A binder for this site on a TlpA family protein disulfide reductase faces a problem of mixed chemistry. The surface combines strands rich in aliphatic side chains, helices bearing aromatic rings, and loops with acidic and amide groups. Covering the nonpolar parts is generally favorable, but each polar group covered along with them gives up water and needs a new partner. All structures and binding effects described here are predicted by computation, and none has been measured in a laboratory.

Target sequence: MRGQVVLIDFWGSWCGPCKVSMPHLKGLYSKYKENGFEIVGIAQEHGKTLEVSKNSWNNAIGELGLEWINVLNNDGKEQFDIVKAYHVRGFPTKILLDEEGKVLLRVTASATNDIDRALQDIYGF

Starting nanobody (VHH): QVQLVESGGGLVQAGGSLRLSCAVSGRTSDIVLAGWFRQAPGKEREFVATIYWRPGLTLYADSVKGRFTISRDTAKNMVFLQMNSLKIEDTALYYCAVIGSRTIGSVAKPGQYDYWGQGTQVTVSS

Co-folded model of the target and the binder:
């Protein structure tokens, strides 16, 4: 299946700029998901307990209407810290991966224009 | 509905190797992660390893890091666990499991996994 790429979106419910970008990401997801495009949202929350962090995360997913794969980095972080593994230093960070996990593109803080162009090149529309 | 069938278990001497396989059938388009758990007699089901179906990112329990390798073949819907340098403590019933849910907490918790195989026995002797 052509264009089996994944966008990892590093975000948190506390991150205003992350949340401002969600309508655009939802547009990209709707546009390309039938062609094999997937989004994995990796959330890092700042609740004083894991339970508080889970609640903030779940509430934000619902309020923003996020329909892609959502993962809470806080849960099981001592076994694997995805934010650390990808050397994410700030939020938002978006990383586009091919089907084998190789990084195609990494963007921080800036608009998603580079991601739009990459997806257009991969899918042809 | 997803079905999982494990194979490759058996009796092996400490220091030896085994390769476990898991055939995934049914609604395989729903697979998000696939993993391995194990359960020794009288103990809780324990996380071993998991792999994101896409993009192939892997996670391991500390007790198996460097010795076990999880992999998958998305075309054949297979999950594998290569187990090297086996120890007596690795003796357990090994389960293949799949997450189909799109909201995921800890991948180390059995409750996160929606579908389970029946298990394959691995017995490590001295």
């Amino acid at each position: 299946m052509r264009g089996q790429v994944v966008l990892i979106d590093f975000w948190g419910s506390w991150c205003g700029p992350c949340k401002v970008s969600m309508p655009h990401l939802k547009g990209l997801y709707s546009k390309y998901k039938e062609n094999g495009f997937e989004i994995v949202g990796i959330a890092q929350e700042h609740g004083k307990t894991l339970e508080v962090s889970k609640n903030s995360w779940n509430n934000a997913i619902g309020e923003l209407g996020l329909e892609w794969i959502n993962v809470l980095n806080n849960d099981g972080k001592e076994q694997f810290d995805i934010v650390k593994a990808y050397h994410v230093r700030g939020f938002p960070t978006k990383i586009l991966l091919d089907e084998e996990g190789k990084v195609l593109l990494r963007v921080t803080a800036s608009a998603t224009n580079d991601i739009d162009r990459a997806l257009q090149d991969i899918y042809g529309f | 509905q997803v079905q999982l069938v494990e194979s490759g278990g058996g009796l092996v001497q400490a220091g030896g190797s085994l390769r476990l396989s898991c055939a995934v059938s049914g609604r395989t388009s729903d697979i998000v992660l696939a993993g391995w758990f194990r359960q020794a007699p009288g103990k809780e089901r324990e996380f071993v390893a998991t792999i994101y179906w896409r993009p192939g990112l892997t996670l391991y329990a500390d007790s198996v890091k460097g010795r076990f390798t999880i992999s998958r073949d998305t075309a054949k819907n297979m999950v594998f666990l290569q187990m090297n340098s086996l120890k007596i403590e690795d003796t357990a019933l090994y389960y293949c499991a799949v997450i189909g849910s799109r909201t995921i907490g800890s991948v180390a918790k059995p409750g996160q996994y929606d579908y389970w195989g029946q298990g394959t026995q691995v017995t490590v002797s001295s």

Residues are numbered sequentially along each chain, without an antibody numbering scheme. In the starting model, the binder's CDR3 pairs its backbone with the target strand spanning Ile69 to Leu72, while CDR2 reaches the target's Phe80 and Tyr86. Each step alters the working design, meaning the best one found so far.

## Step 1: Arg54 and Ala108

Arg54 to Asn in CDR2 is combined with Ala108 to Ser in CDR3. The arginine donates a hydrogen bond to the backbone of the target's Gly36, and the alanine only grazes the target's Gln79. The pair is predicted to weaken binding greatly and is set aside.

Both new side chains make only glancing contact, and the bond to Gly36 disappears, as does one between the binder's Ser106 and the target's Asp75. Asparagine may lack the reach of arginine, but the two substitutions cannot be judged separately.

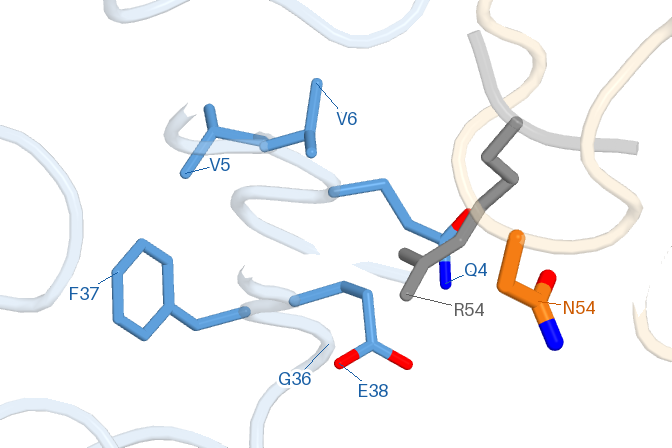
Arg54 to Asn near the target's Gln4, Gly36 and Glu38, with the old side chain in gray, the new one in orange and target residues in blue. These views use one predicted model apiece and draw its polar contacts as dashes; only those that persist from model to model count as bonds in the text.

## Step 2: Gly105

Gly105 to Ser adds a side chain in CDR3, where the glycine lightly brushes the target's Trp57, Leu72 and Asp75. The computed effect is a probable impairment, and the starting sequence remains the working design.

The serine rests against the target's Lys54 and Trp57. Elsewhere, the binder's Phe47 and Tyr52 gain contacts, while Arg54 and Ser106 lose their hydrogen bonds. The binder seems to settle differently, in a trade that does not pay by itself.

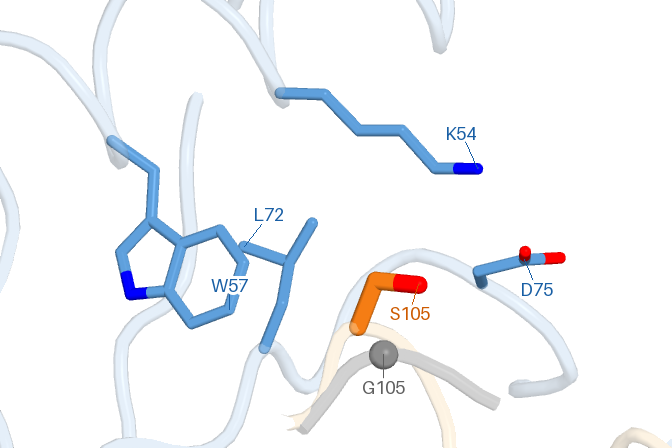
Gly105 to Ser among the target's Lys54, Trp57, Leu72 and Asp75.

## Step 3: Thr103

Thr103 to Val exchanges a hydroxyl for a methyl group in a CDR3 residue that lies against the target's Trp57. Predicted affinity is compromised, so threonine stays.

Valine has nearly the same shape and touches the same tryptophan, so the contacts do not explain the loss.

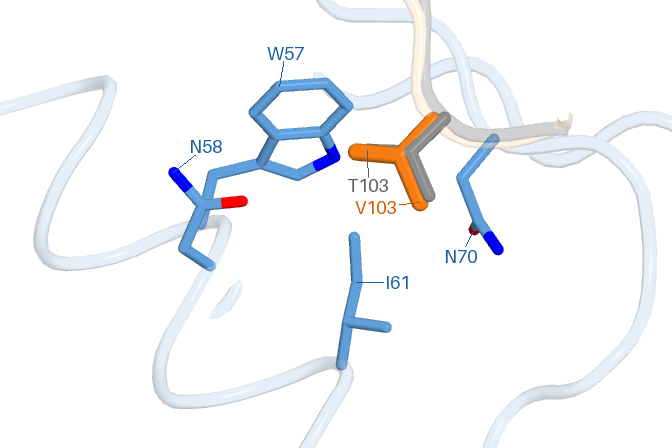
Thr103 to Val beside the target's Trp57, Asn58, Ile61 and Asn70.

## Step 4: Arg102 and Ile104

Arg102 to Trp and Ile104 to Tyr place two aromatic rings in CDR3. The arginine forms a salt bridge with the target's Glu38, hydrogen-bonds to Tyr29, lies along Ile69 and pairs its backbone with Asn70. The isoleucine covers the target's Val71 and pairs its backbone with Asn70 and Leu72. Together the substitutions are predicted to weaken binding severely, and neither is kept.

The modelled complex is too uncertain for new contacts to be assigned. Losing the arginine's charge or crowding the paired backbones could each be responsible.

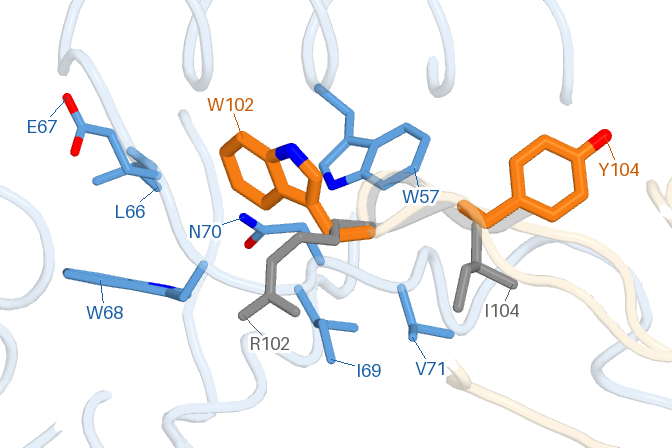
Arg102 to Trp and Ile104 to Tyr, with the target's Trp57 and Leu66 through Val71.

## Step 5: Gly105 and Gln112

Gly105 to Ser returns alongside Gln112 to Tyr, also in CDR3. The glycine skims the target's Trp57, Leu72 and Asp75, and the glutamine has no persistent partner. The calculation indicates a probable improvement, and both substitutions enter the working design.

Tyr112 hydrogen-bonds to the target's Lys54 and Asp75, while Ser105 touches the surface only lightly. As in step 2, the binder's Phe47 meets the target's Phe80, Tyr52 meets Ile69, and the bonds from Arg54 and Ser106 are lost. Since serine alone was unfavorable, the tyrosine accounts for the difference between the two steps, probably because its hydroxyl can both donate and accept hydrogen bonds. Whether it needs the serine is untested.

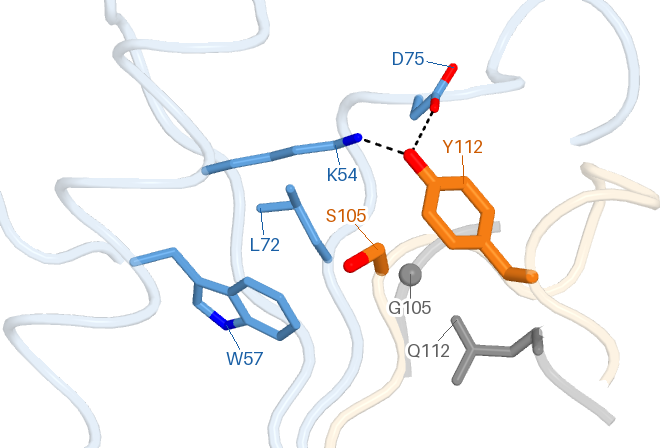
Gly105 to Ser and Gln112 to Tyr, with the target's Lys54, Trp57, Leu72 and Asp75.

## Step 6: Ile104 and Val107

Ile104 to Glu is paired with Val107 to Phe in CDR3. The isoleucine covers the target's Val71 and holds the backbone pairing, whereas the valine scarcely reaches Val71 and Ile82. Predicted affinity is essentially unaltered, and the pair is not adopted.

Glu104 keeps the backbone bond to Asn70 but loses Leu72 and Val71. Phe107 spreads over the target's Val71, Phe80 and Ile82, and the binder's Thr103 gains a hydrogen bond to Asn70. Gains and losses may cancel, although neither substitution is tested alone.

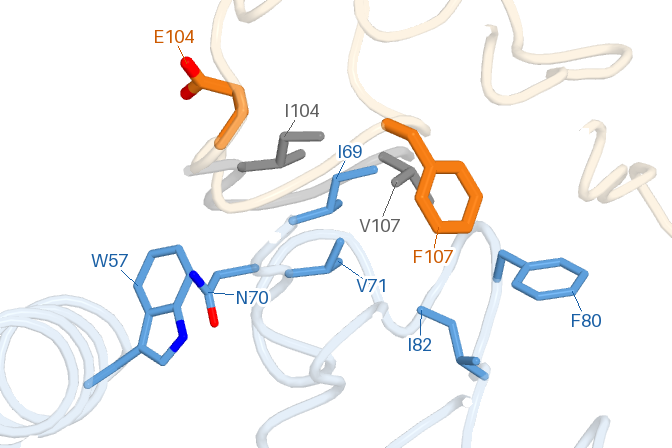
Ile104 to Glu and Val107 to Phe, with the target's Ile69, Asn70, Val71, Phe80 and Ile82.

## Step 7: Tyr112

Tyr112 to Asn shortens the side chain that bonds to the target's Lys54 and Asp75. This is predicted to weaken binding sharply, and tyrosine is retained.

Asparagine finds no lasting contact, and the binder's Ile104 loses its hold on the target's Val71. A new bond from Ser105 to Asp75 does not compensate. Glutamine also failed to engage here, so polarity alone seems insufficient: the rigid ring probably delivers the hydroxyl to its partners.

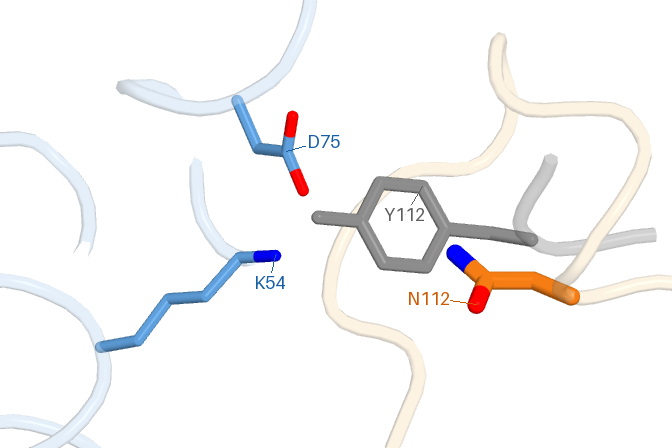
Tyr112 to Asn near the target's Lys54 and Asp75.

## Step 8: Leu57

Leu57 to Ser puts a small polar residue in CDR2, where leucine now rests on the target's Ile8. The prediction is a probable impairment, and a large one, so leucine stays.

Serine loses Ile8 and merely brushes the target's Val6. It likely leaves this nonpolar patch uncovered, and hydrocarbon side chains offer its hydroxyl no partner.

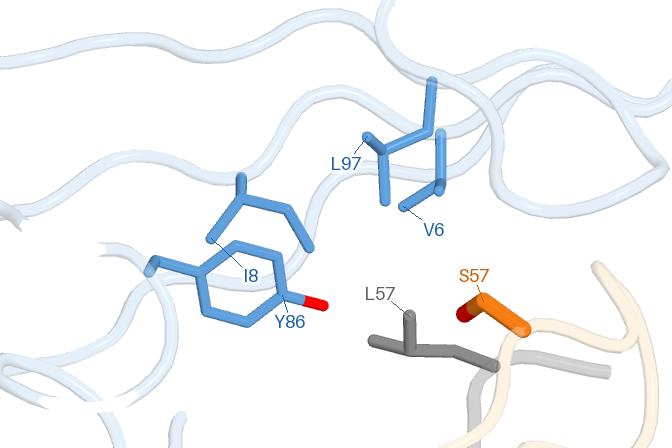
Leu57 to Ser facing the target's Val6, Ile8, Tyr86 and Leu97.

## Step 9: Ile104

Ile104 to Phe enlarges the residue that covers the target's Val71 and pairs with Asn70 and Leu72. Computed affinity is compromised, and the working design is unchanged.

The ring touches both Ile69 and Val71, but the backbone bond to Leu72 is lost. The binder's Phe47 and Tyr52 also give up nonpolar contacts, although Arg54 and Leu57 gain interactions. Isoleucine, whose branched shape favors an extended backbone, may suit the pairing better. Glutamate lost the same bond in step 6, where Phe107 may have offset the cost.

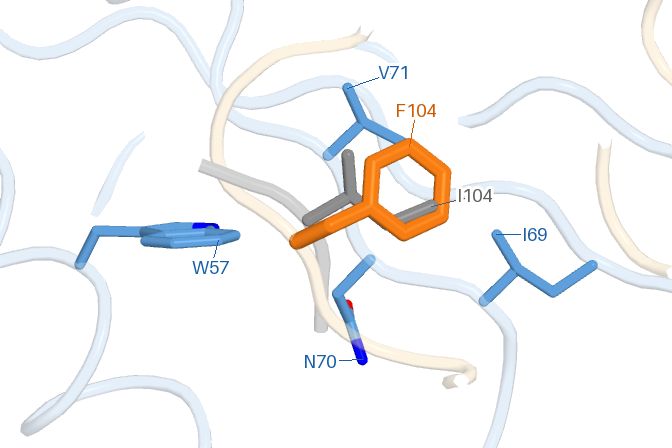
Ile104 to Phe beside the target's Trp57, Ile69, Asn70 and Val71.

## Step 10: Thr103

Thr103 to Lys introduces a long, charged side chain where threonine meets the target's Trp57. The substitution is expected to weaken binding and is dropped.

Lysine keeps that contact, adds the target's Ile61 and hydrogen-bonds to Asn58, so a richer set of contacts accompanies a poorer result. The contacts give no reason. With valine also unfavorable, the position may prefer a residue that is both compact and polar.

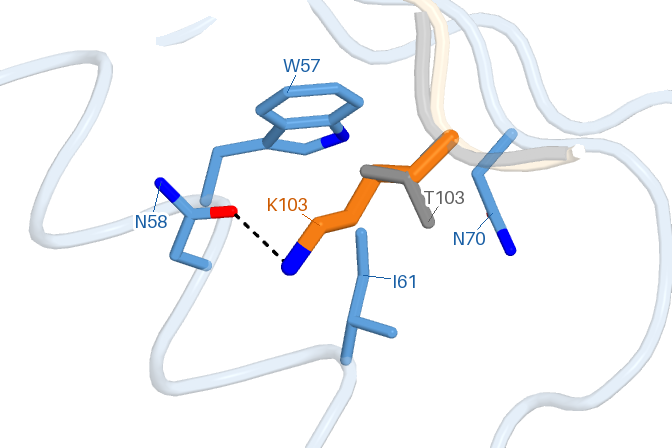
Thr103 to Lys with the target's Trp57, Asn58, Ile61 and Asn70.

## Step 11: Pro55

Pro55 to Thr removes a backbone constraint in CDR2, at a residue lying against the target's Val6 and Glu38. The modelled result is probably a wash, and proline remains.

Threonine touches the same residues, which suggests that a side chain of modest size can serve here without the proline ring.

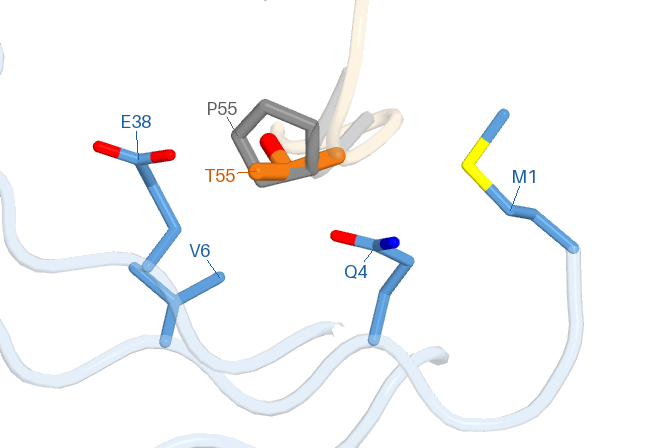
Pro55 to Thr near the target's Gln4, Val6 and Glu38.

## Step 12: Leu57

Leu57 to Phe offers a larger hydrophobic group in place of the leucine on the target's Ile8. Predicted affinity is about the same, and the working design keeps leucine.

Phenylalanine holds Ile8 and extends to the target's Tyr86 and Leu97. There appears to be room for a ring, but the wider coverage brings no evident benefit.

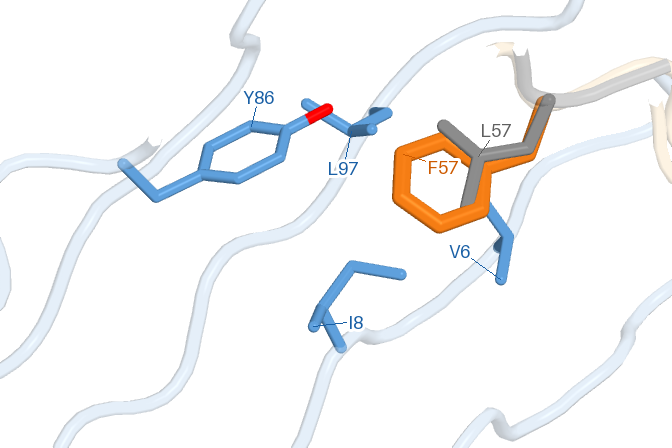
Leu57 to Phe among the target's Val6, Ile8, Tyr86 and Leu97.

## Step 13: Leu57

Leu57 to Val shortens the side chain on the target's Ile8 while keeping it nonpolar. This is predicted to weaken binding and is not carried forward.

Valine meets the target's Val6 and Leu97 but misses Ile8. The series suggests that this position needs a nonpolar group long enough to reach Ile8: leucine and phenylalanine do so, valine falls short, and serine, both short and polar, fares worst.

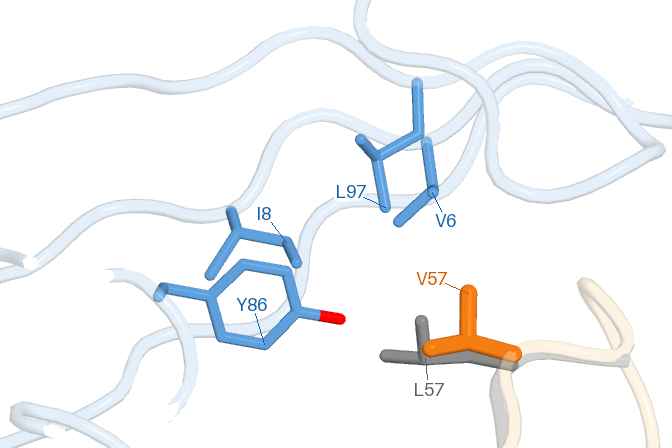
Leu57 to Val with the target's Val6, Ile8, Tyr86 and Leu97.

## Step 14: Lys109

Lys109 to Leu removes a charge from CDR3. The lysine lies over the target's Asp75 and Gly76 and forms salt bridges with Asp75 and Glu78. The computed effect is a probable improvement, and leucine joins the working design.

Leucine covers Asp75 and Gly76 without the salt bridges. The binder's Arg102 gains contact with the target's Trp68 and Ala108 with Gln79, while Ser106 eases away from Asp75. Surface salt bridges often barely repay the cost of shedding water and immobilizing a flexible side chain, so leucine may provide similar coverage more cheaply.

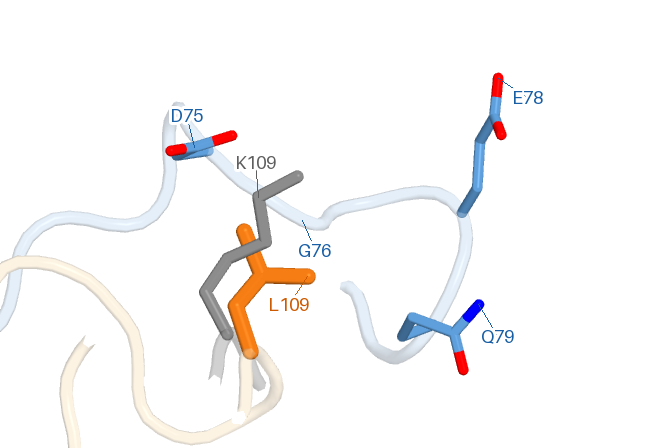
Lys109 to Leu beside the target's Asp75, Gly76, Glu78 and Gln79.

## Step 15: Tyr52

Tyr52 to Phe removes the hydroxyl from a CDR2 ring that sits on the target's Val40, Ile69 and Val71. Predicted affinity is improved, and the substitution is kept.

Phenylalanine touches the same residues. The hydroxyl made no hydrogen bond to the target, so deleting it probably avoids the cost of burying an unpaired polar group.

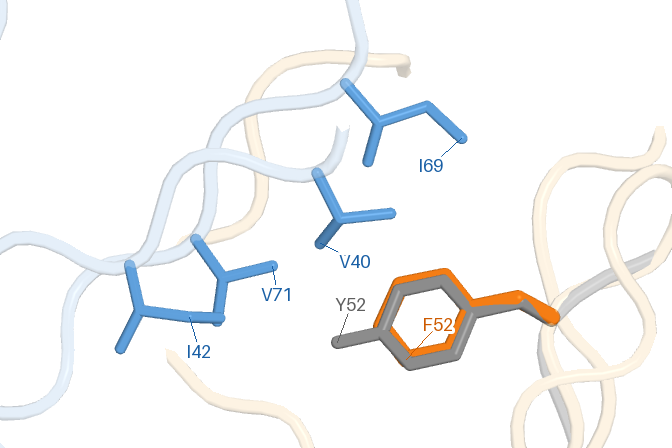
Tyr52 to Phe against the target's Val40, Ile42, Ile69 and Val71.

## What the site asks of a binder

The best design carries Tyr52 to Phe, Gly105 to Ser, Lys109 to Leu and Gln112 to Tyr. It is predicted to bind far better than the starting nanobody, and its interface is modelled with confidence.

Final sequence: QVQLVESGGGLVQAGGSLRLSCAVSGRTSDIVLAGWFRQAPGKEREFVATIFWRPGLTLYADSVKGRFTISRDTAKNMVFLQMNSLKIEDTALYYCAVIGSRTISSVALPGYYDYWGQGTQVTVSS

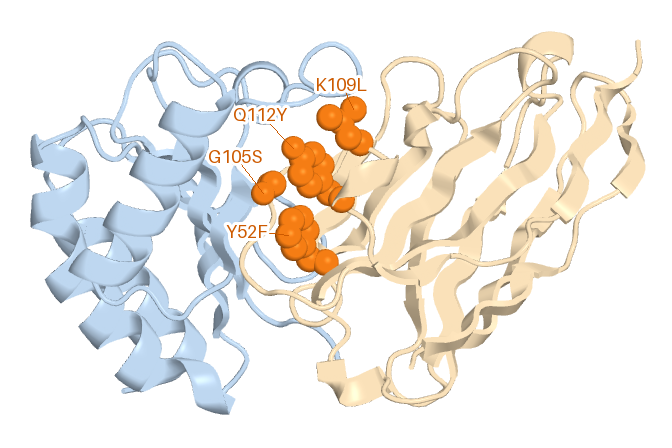
The whole final complex, with the target in pale blue, the binder in pale orange and the side chains that differ from the start as orange spheres.

The predictions favor a CDR3 that pairs its backbone with the target's Asn70 and Leu72. Binder Arg102 adds a salt bridge to Glu38, Thr103 sits against Trp57, and Ile104 covers Val71. Arg102 and Arg54, which also pairs with Glu38 in the final model, were replaced only in double substitutions, so their individual worth is uncertain.

On the nonpolar face, the predictions favor phenylalanine at binder position 52, over the target's Val40, Ile69 and Val71, and leucine or phenylalanine at position 57, reaching Ile8. The binder's Phe47 and Leu59 cover the target's Phe80, while position 55 accepts proline or threonine. Around the target's Asp75, the favored arrangement is tyrosine at 112, linking that aspartate to Lys54, with leucine in preference to lysine at 109.

The same predictions argue against short side chains at binder positions 57 and 112, phenylalanine at 104, valine or lysine at 103, and an unpaired hydroxyl at 52. They favor side chains that match the reach and polarity of each patch, since extra contacts or complementary charges alone do not reliably improve computed binding.